# Nanobody edits against a winged helix-turn-helix transcriptional regulator

Target, a winged helix-turn-helix transcriptional regulator from Alphaproteobacteria: MTPKGVKAAEIASRIVAAVPDEKEFALLRKSWTVPILALTATPQRFSGIRSDLTTITDRALSASLVRLEEREWIKRDINMSERQPFPTYCAANTGIQINHAIDLRA

Starting nanobody, numbered sequentially along the chain: QVQLQESGGGLVQAGGSLRLSCAASGQTFPIVVMGWFRQAPGKEREFVALIDLVLDTPYYADSVQGRFTISRDNAETTVYLQMNSLKPEDTAVYYCAAESSDSSGRSGRFDYWGQGTQVTVSS

Structure prediction before any mutation:
Amino acid sequence: MTPKGVKAAEIASRIVAAVPDEKEFALLRKSWTVPILALTATPQRFSGIRSDLTTITDRALSASLVRLEEREWIKRDINMSERQPFPTYCAANTGIQINHAIDLRA
Amino acid sequence: QVQLQESGGGLVQAGGSLRLSCAASGQTFPIVVMGWFRQAPGKEREFVALIDLVLDTPYYADSVQGRFTISRDNAETTVYLQMNSLKPEDTAVYYCAAESSDSSGRSGRFDYWGQGTQVTVSS
Repeated sequence: MTPKGVKAAEIASRIVAAVPDEKEFALLRKSWTVPILALTATPQRFSGIRSDLTTITDRALSASLVRLEEREWIKRDINMSERQPFPTYCAANTGIQINHAIDLRA
Repeated sequence: QVQLQESGGGLVQAGGSLRLSCAASGQTFPIVVMGWFRQAPGKEREFVALIDLVLDTPYYADSVQGRFTISRDNAETTVYLQMNSLKPEDTAVYYCAAESSDSSGRSGRFDYWGQGTQVTVSS
């Protein structure tokens, strides 16, 4: 038996456990944090995130990425195996824990 | 339509320095990445340096690390490549590349390229 209530409580419990202090709780509550972390399970370019979050403004996306990177919930990476290396954003540390909890919702 | 204009190329002696500039204009959406590639005769175009304009973070190819510095002018969408301790193997056409915030994000290529500026380092 796998009622939705048990799975939702498990996801919420995992997110709470991953966010250890008040400053990080504030970041979790920002409207774009969870959507951005959900998209960045794999490396994403700025423009890819912007395209997938159709109502986000450039300013909101930029500010969100800065805040997430400052807390190391997202890391910037560059794939040097590409002919044209390009910066991408990918969930890291606490952001991986939140992303993983979101993925279990499926 | 975004246009990229390189300047600052030329002839310089080995051990010397040059500063390249790339100015972006015509953008409707913010430019979020800018960088430099180079191509020597008979070789493939190769990455030199880029800067993530959102996080203000530079990246460098191993061959130029410690010698080249990429920087930006916040008031204008312009990036600079300070090239110090130049070697004959740095001889190439240097191209500026950029991505705007509304780019496809999935092409695997930069959307905008300059015409290139020649850098020649004599021994």

All structures and binding changes here were computed predictions, and none was measured.

## Trial 1: R109Y

Against the target, the R109Y variant was predicted to perform better than the starting design. In the binder's CDR3, R109 had packed against target Q84 but sat close to target R83, another positive charge. Tyrosine kept the packing and probably helped by removing that repulsion. A backbone hydrogen bond to target R45 shifted from this position to binder S107. R109Y was carried forward.

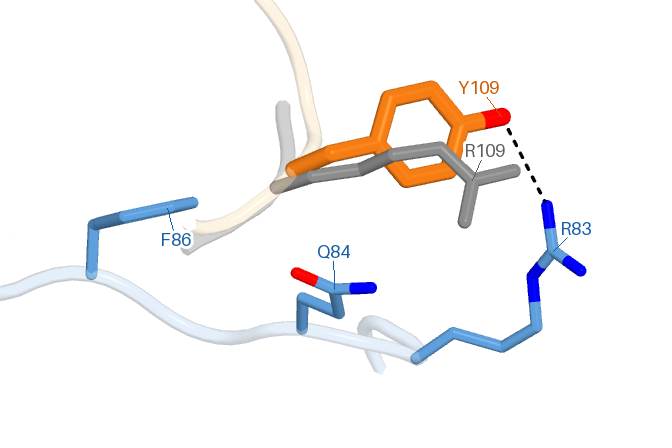
R109Y near target R83, Q84 and F86, with the old side chain gray, the new one orange and target residues blue. Throughout, dashed lines are the polar contacts of just the one model drawn; the text follows the consensus of the predictions, so the two can differ.

## Trial 2: F110Y

F110Y and the running best were predicted to bind about equally. Binder F110, in CDR3, had lain against target Q84 and F86, with a backbone hydrogen bond to Q84. Tyrosine preserved this, added packing on target P85 and hydrogen-bonded to its backbone. The hydroxyl fitted, but brought no clear benefit, and the edit was not kept.

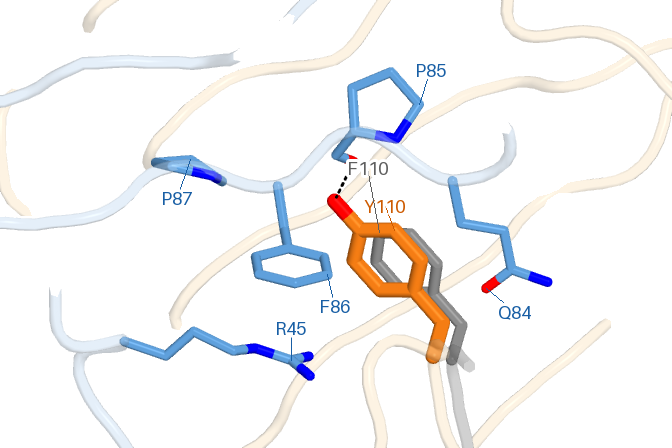
F110Y beside target R45, Q84, P85, F86 and P87.

## Trial 3: R106S

The predicted consequence of R106S was weakened binding. The binder's CDR3 arginine had formed a salt bridge with target D52. Serine, short and neutral, gave that up and made a backbone hydrogen bond to target R45, while binder G105 and S107 lost theirs to target S47 and R45. The charge pair may have helped position the loop. R106 stayed.

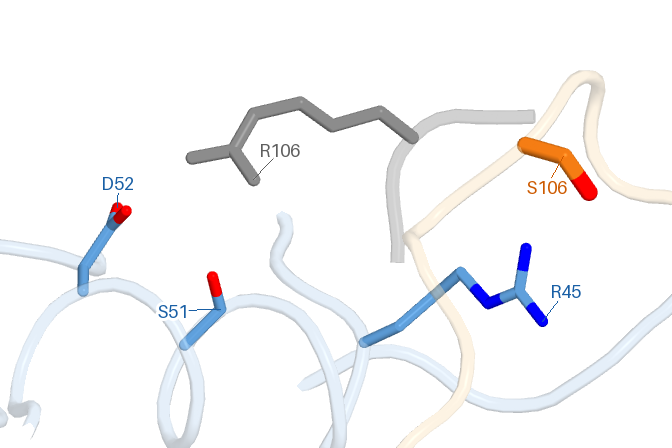
R106S with target R45, S51 and D52.

## Trial 4: Y109F

The Y109F variant was expected to bind the target worse than the running best. Phenylalanine still rested on target Q84, but binder S107 lost its backbone hydrogen bond to target R45, and binder F110 lost its packing on Q84. The missing hydroxyl had shown no hydrogen bond to the target, so its effect may have been indirect, through the shape or solvation of CDR3. Y109 stayed.

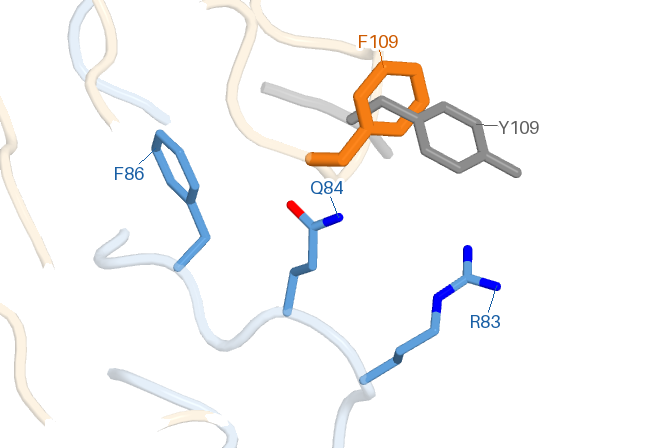
Y109F near target R83, Q84 and F86.

## Trial 5: F29L+P30R+V54W+Y109W

With F29L+P30R+V54W+Y109W, predicted binding was far poorer. In the binder's CDR1, F29 had packed on target R50 and P30 on target D58. Binder V54 in CDR2 had met target F46 and S62, and binder Y109 had met Q84. The variant could not be placed reliably, so its contacts were unknown. Tryptophan may have been too large for the valine's space, but no single edit could be blamed. None was kept.

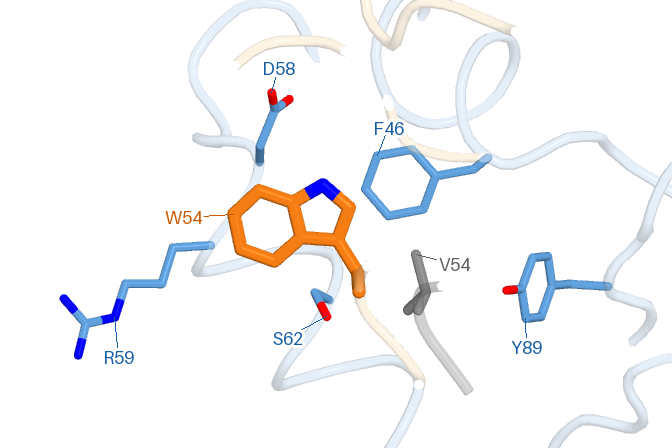
V54W with target F46, D58, R59, S62 and Y89.

## Trial 6: D52G+Y59R+S104L+G105D

The D52G+Y59R+S104L+G105D variant was predicted to perform far worse than the running best. In CDR2, binder D52 had hydrogen-bonded to target Y89, and binder Y59 had covered target I78, M80 and P87. In CDR3, S104 had only grazed the target, while the G105 backbone bonded to target S47. No dependable binding arrangement emerged. Removing the aspartate's hydrogen bond, putting a charge on a nonpolar patch and restricting a flexible glycine were all plausible costs. The set was dropped.

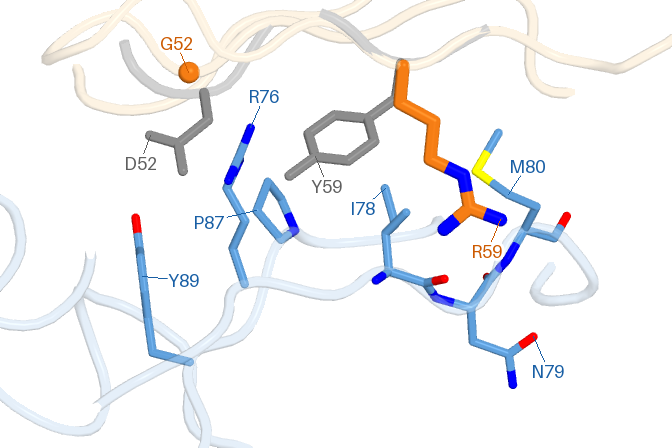
Y59R and D52G, laid onto the earlier design's pose, near target R76, I78, N79, M80, P87 and Y89.

## Trial 7: T57V+S101T+S103Q+G108L

Compared with the running best, T57V+S101T+S103Q+G108L was predicted to bind far more weakly. Valine at binder position 57 in CDR2 still touched target R76 but lacked threonine's hydrogen bond to it. In CDR3, T101 packed on target F46 and D58 without serine's hydrogen bond to D58. Binder Q103 remained peripheral, and L108 found no stable contact. Binder F29 also left target R50. The lost polar bonds offered a likely explanation, though the edits were not separated. All were discarded.

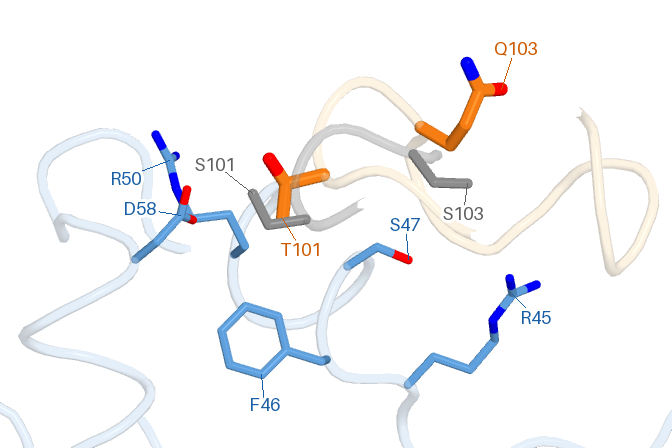
S101T and S103Q near target R45, F46, S47, R50 and D58.

## Trial 8: G108K

The predicted consequence of G108K was strengthened binding. Like the glycine before it, this CDR3 lysine only brushed target Q84 and F86, so the contacts did not explain the gain. Replacing glycine can restrain a loop, and a long, positive side chain might suit the neighborhood of target E82, but both ideas were conjecture. G108K joined R109Y in the running best.

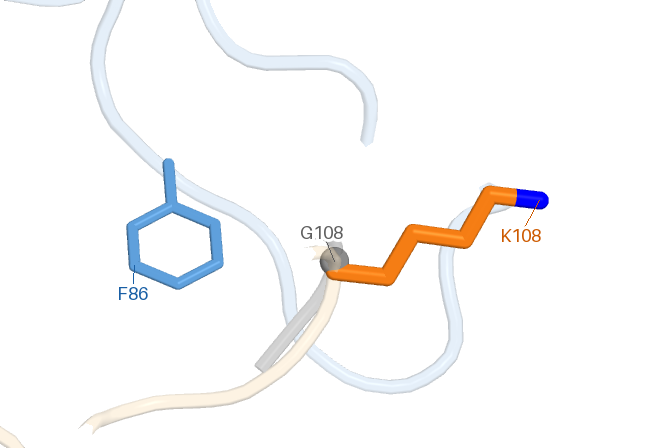
G108K beside target F86.

## Trial 9: S101K

The S101K variant was expected to bind the target far worse. Binder S101 had tucked against target F46 and hydrogen-bonded to target D58. Lysine touched D58 without forming a salt bridge, and brought its positive charge close to target R50. Binder F29 lost its contact with R50, and binder G105 its backbone bond to S47. Both length and charge appeared to suit this site poorly, and serine stayed.

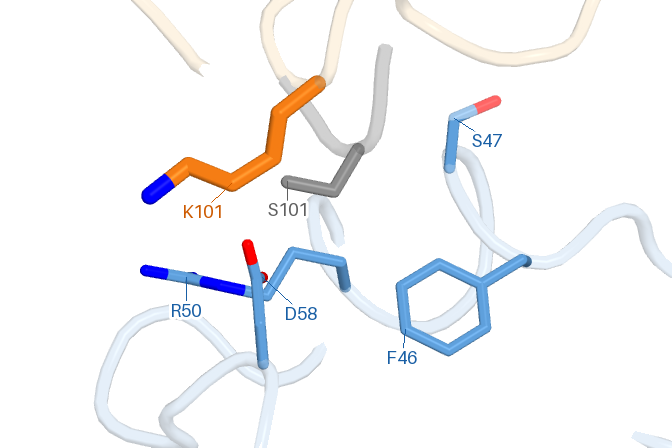
S101K among target F46, S47, R50 and D58.

## Trial 10: Y59A+E99I+D102N+F110Y

With Y59A+E99I+D102N+F110Y, predicted binding was better. Alanine at binder position 59 gave up most of tyrosine's packing on target I78 and P87. In CDR3, I99 kept glutamate's contact with target F86 but lost its salt bridge to R45 and hydrogen bond to S47. Binder N102 stayed at the margin, and Y110 again bonded to the backbone of target P85.

Elsewhere, binder S103 and S104 gained backbone hydrogen bonds to target S47 and R45 respectively, and binder V54 reached target L65. A nonpolar neighbor may have suited F86, but the gain could not be assigned to one edit, and F110Y alone had been neutral. All four were carried forward.

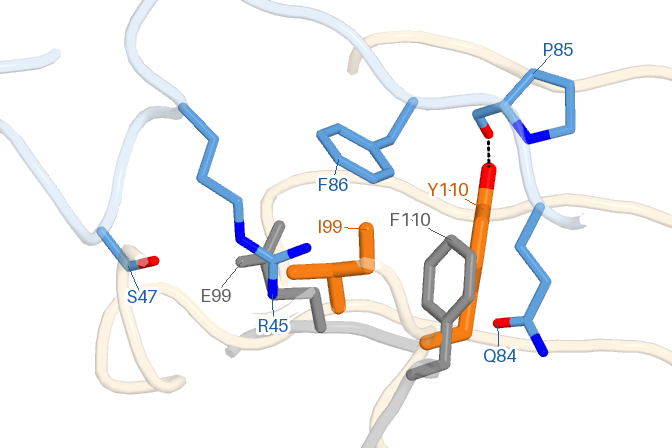
F110Y and E99I with target R45, S47, Q84, P85 and F86.

## Trial 11: D52E+S101T+Y109K+Y110S

Against the target, D52E+S101T+Y109K+Y110S was predicted to perform far worse than the running best. Binder D52 had made a salt bridge with target R76 and a hydrogen bond to Y89, while binder S101 had bonded to D58. Binder Y109 and Y110 had lined the target loop around Q84. The variant's placement was too uncertain to give contacts. The edits lengthened or branched short polar side chains, removed aromatic surface and restored a positive charge near target R83, any of which could have hurt. None was kept.

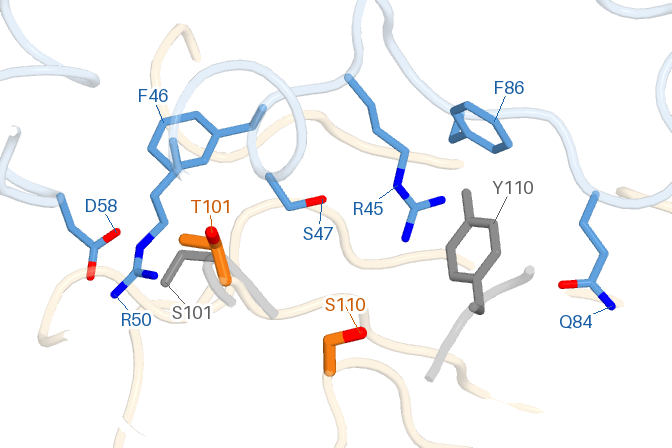
Y110S and S101T, laid onto the earlier design's pose, near target R45, F46, S47, R50, D58, Q84 and F86.

## Trial 12: I99L

I99L and the running best came out about equal in predicted binding. Leucine kept the isoleucine's packing on target F86 and also touched target R45. This CDR3 position seemed to accept either branching pattern in a nonpolar side chain of this size. I99 stayed.

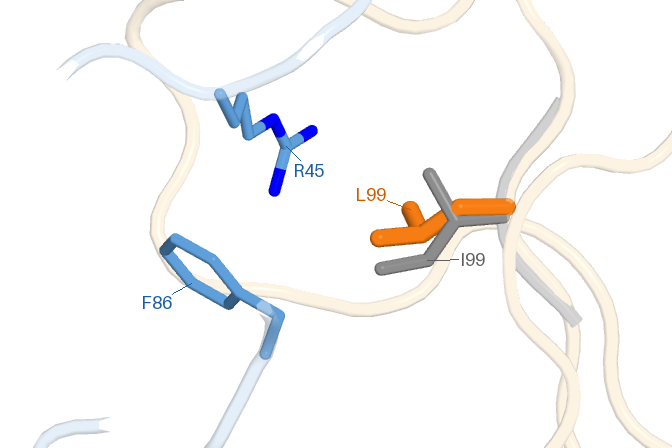
I99L beside target R45 and F86.

## Trial 13: Y109T

The predicted consequence of Y109T was preserved binding. Threonine still packed on target Q84, although the position's backbone bond to target R45 disappeared. Binder D52 and T57 gained contacts with target R76, and binder Y110 left F86. A ring was apparently dispensable at 109. Threonine shares with tyrosine the hydroxyl that phenylalanine lacks, hinting that neutral polarity mattered, though those trials used different backgrounds. Y109 stayed.

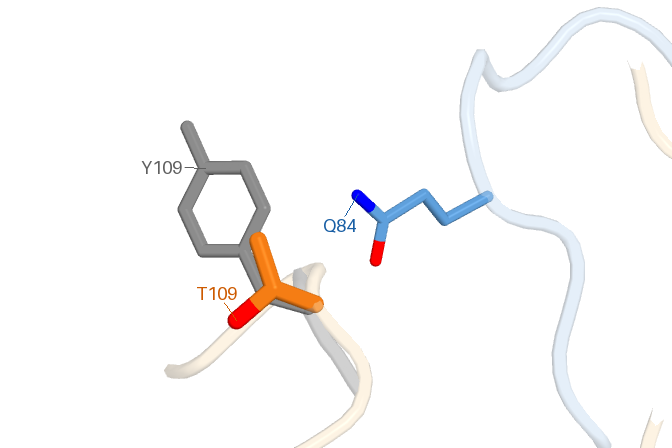
Y109T beside target Q84.

## Trial 14: K108R

The K108R variant was expected to bind about as well as the running best. By this stage, binder K108 formed a salt bridge with target E82 and packed on F86. Arginine did both, while binder Y110 lost its own contact with F86. Either long, positive side chain seemed to serve, and lysine was retained.

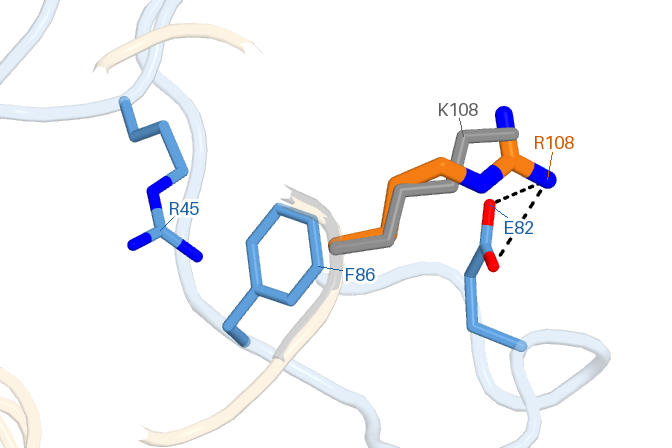
K108R with target R45, E82 and F86.

## Trial 15: V32Y+L55F+N102T+S104G

With V32Y+L55F+N102T+S104G, predicted binding was poorer. Binder Y32 in CDR1 met target F46, as valine had. In CDR2, F55 kept leucine's contacts with target V66, E69, R76 and Y89 and added L65. Binder T102 stayed marginal, and G104 kept the backbone bonds to target R45 and S47. However, binder F29, L50 and V54 lost their packing on target R50, P87 and L65 respectively. The larger rings may have displaced their neighbors, although neither was tested alone. The set was dropped.

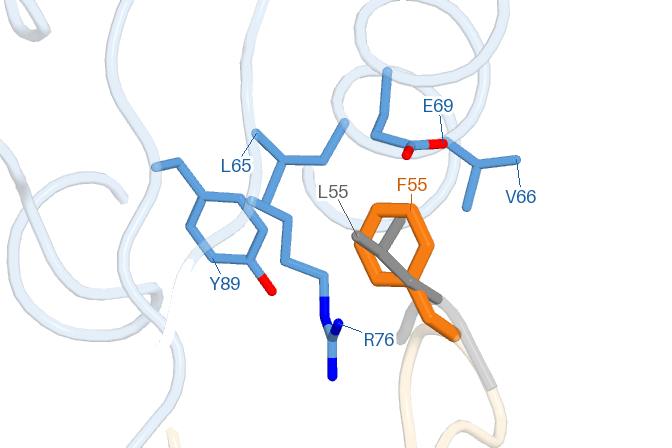
L55F among target L65, V66, E69, R76 and Y89.

## Trial 16: F29Y+L50P+I99L+Y110G

The F29Y+L50P+I99L+Y110G variant was predicted to perform far worse than the running best. Binder F29 had rested on target R50, binder L50 in CDR2 on I78 and P87, and binder I99 and Y110 on F86. No trustworthy complex was obtained. Since I99L alone had been tolerated, suspicion fell on the others: proline could have distorted the strand at position 50, and glycine removed the ring lying along target Q84 to F86. None was kept.

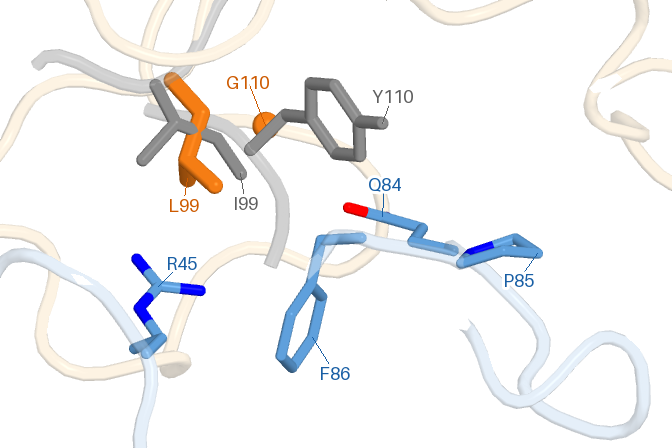
Y110G and I99L, laid onto the earlier design's pose, near target R45, Q84, P85 and F86.

## Trial 17: S101W

Compared with the running best, S101W was predicted to bind far more weakly. Tryptophan spread across target F46, R50, T57 and D58 and made a backbone hydrogen bond to R50, but lost serine's bond to D58. Binder F29 came off R50, and binder S104 and Y109 lost their backbone bonds to target R45. As with lysine, a large residue here seemed to disrupt the surrounding fit despite touching more of the target. Serine stayed.

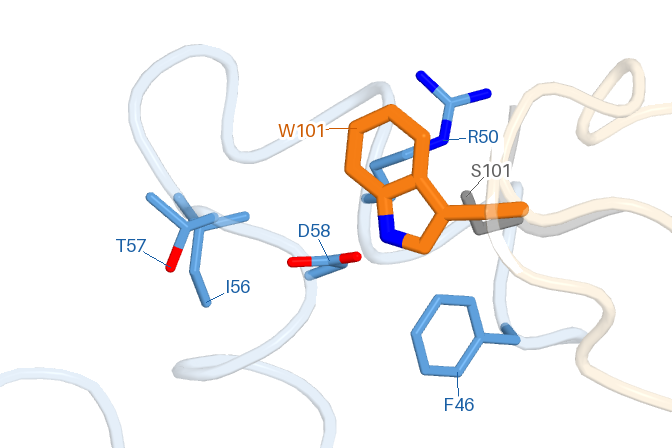
S101W among target F46, R50, I56, T57 and D58.

## Trial 18: P30R+A59Y+S100D+S104N

The predicted consequence of P30R+A59Y+S100D+S104N was weakened binding. Restored binder Y59 packed on target R76 and I78 and hydrogen-bonded to R76. However, binder R30 only grazed target D58, where proline had packed, and binder F29 left R50. In CDR3, D100 remained barely in contact with target S47, while N104 lost serine's backbone bonds to R45 and S47. Those losses may have outweighed the tyrosine's gains. The set was discarded.

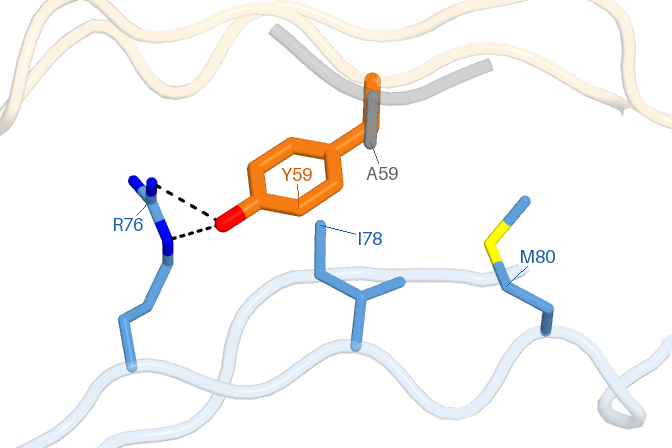
A59Y near target R76, I78 and M80.

## Trial 19: P30R

The P30R variant was expected to bind the target about as well as the running best. On its own, this CDR1 arginine kept proline's packing on target D58 and added a hydrogen bond to target S62, while binder S104 lost its backbone bond to S47. P30R alone therefore seemed insufficient to explain the declines in trials 5 and 18. Proline was retained.

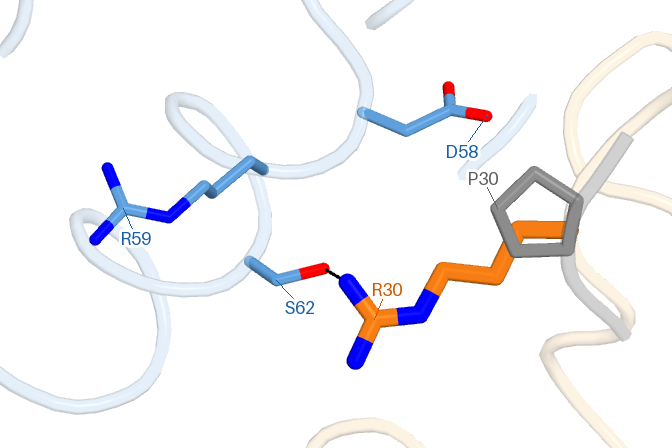
P30R with target D58, R59 and S62.

## The overall best design

The best design came from trial 10 and carried Y59A+E99I+D102N+G108K+R109Y+F110Y. It was predicted to bind far better than the start, with a confidently modelled interface.

Final sequence: QVQLQESGGGLVQAGGSLRLSCAASGQTFPIVVMGWFRQAPGKEREFVALIDLVLDTPAYADSVQGRFTISRDNAETTVYLQMNSLKPEDTAVYYCAAISSNSSGRSKYYDYWGQGTQVTVSS

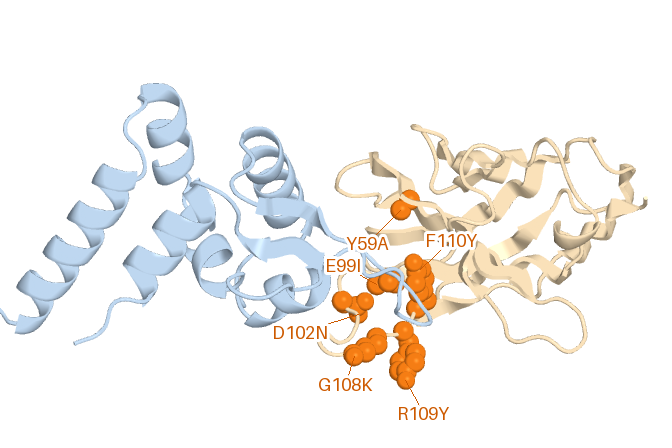
The whole final complex, with the target pale blue, the binder pale orange and side chains that differ from the start as orange spheres.

## What this target wants from a binder

Along the target loop from E82 to P87, the predictions favored lysine or arginine at binder position 108, able to pair with E82. They favored neutral tyrosine or threonine at 109, tyrosine or phenylalanine at 110, and isoleucine or leucine at 99 against F86. Binder framework residues F37, F47 and W113 also packed on this loop but were never varied.

Near the target's helices, the predictions favored small, polar binder S101, bonded to D58. They also favored keeping binder R106 and the CDR3 backbone bonds to target R45 and S47. Every variant that lost the contact between binder F29 and target R50 had poorer predicted binding.

In CDR2, the favored design kept aliphatic L50, V54 and L55 for packing, with polar D52 and T57 engaging target R76 and D52 also bonding to Y89. These residues were changed only in groups, so their individual requirements remained uncertain.

The predictions argued against long or bulky residues at binder position 101, and against arginine or phenylalanine at 109. Added contacts alone did not ensure better predicted binding, especially when neighboring ones were lost.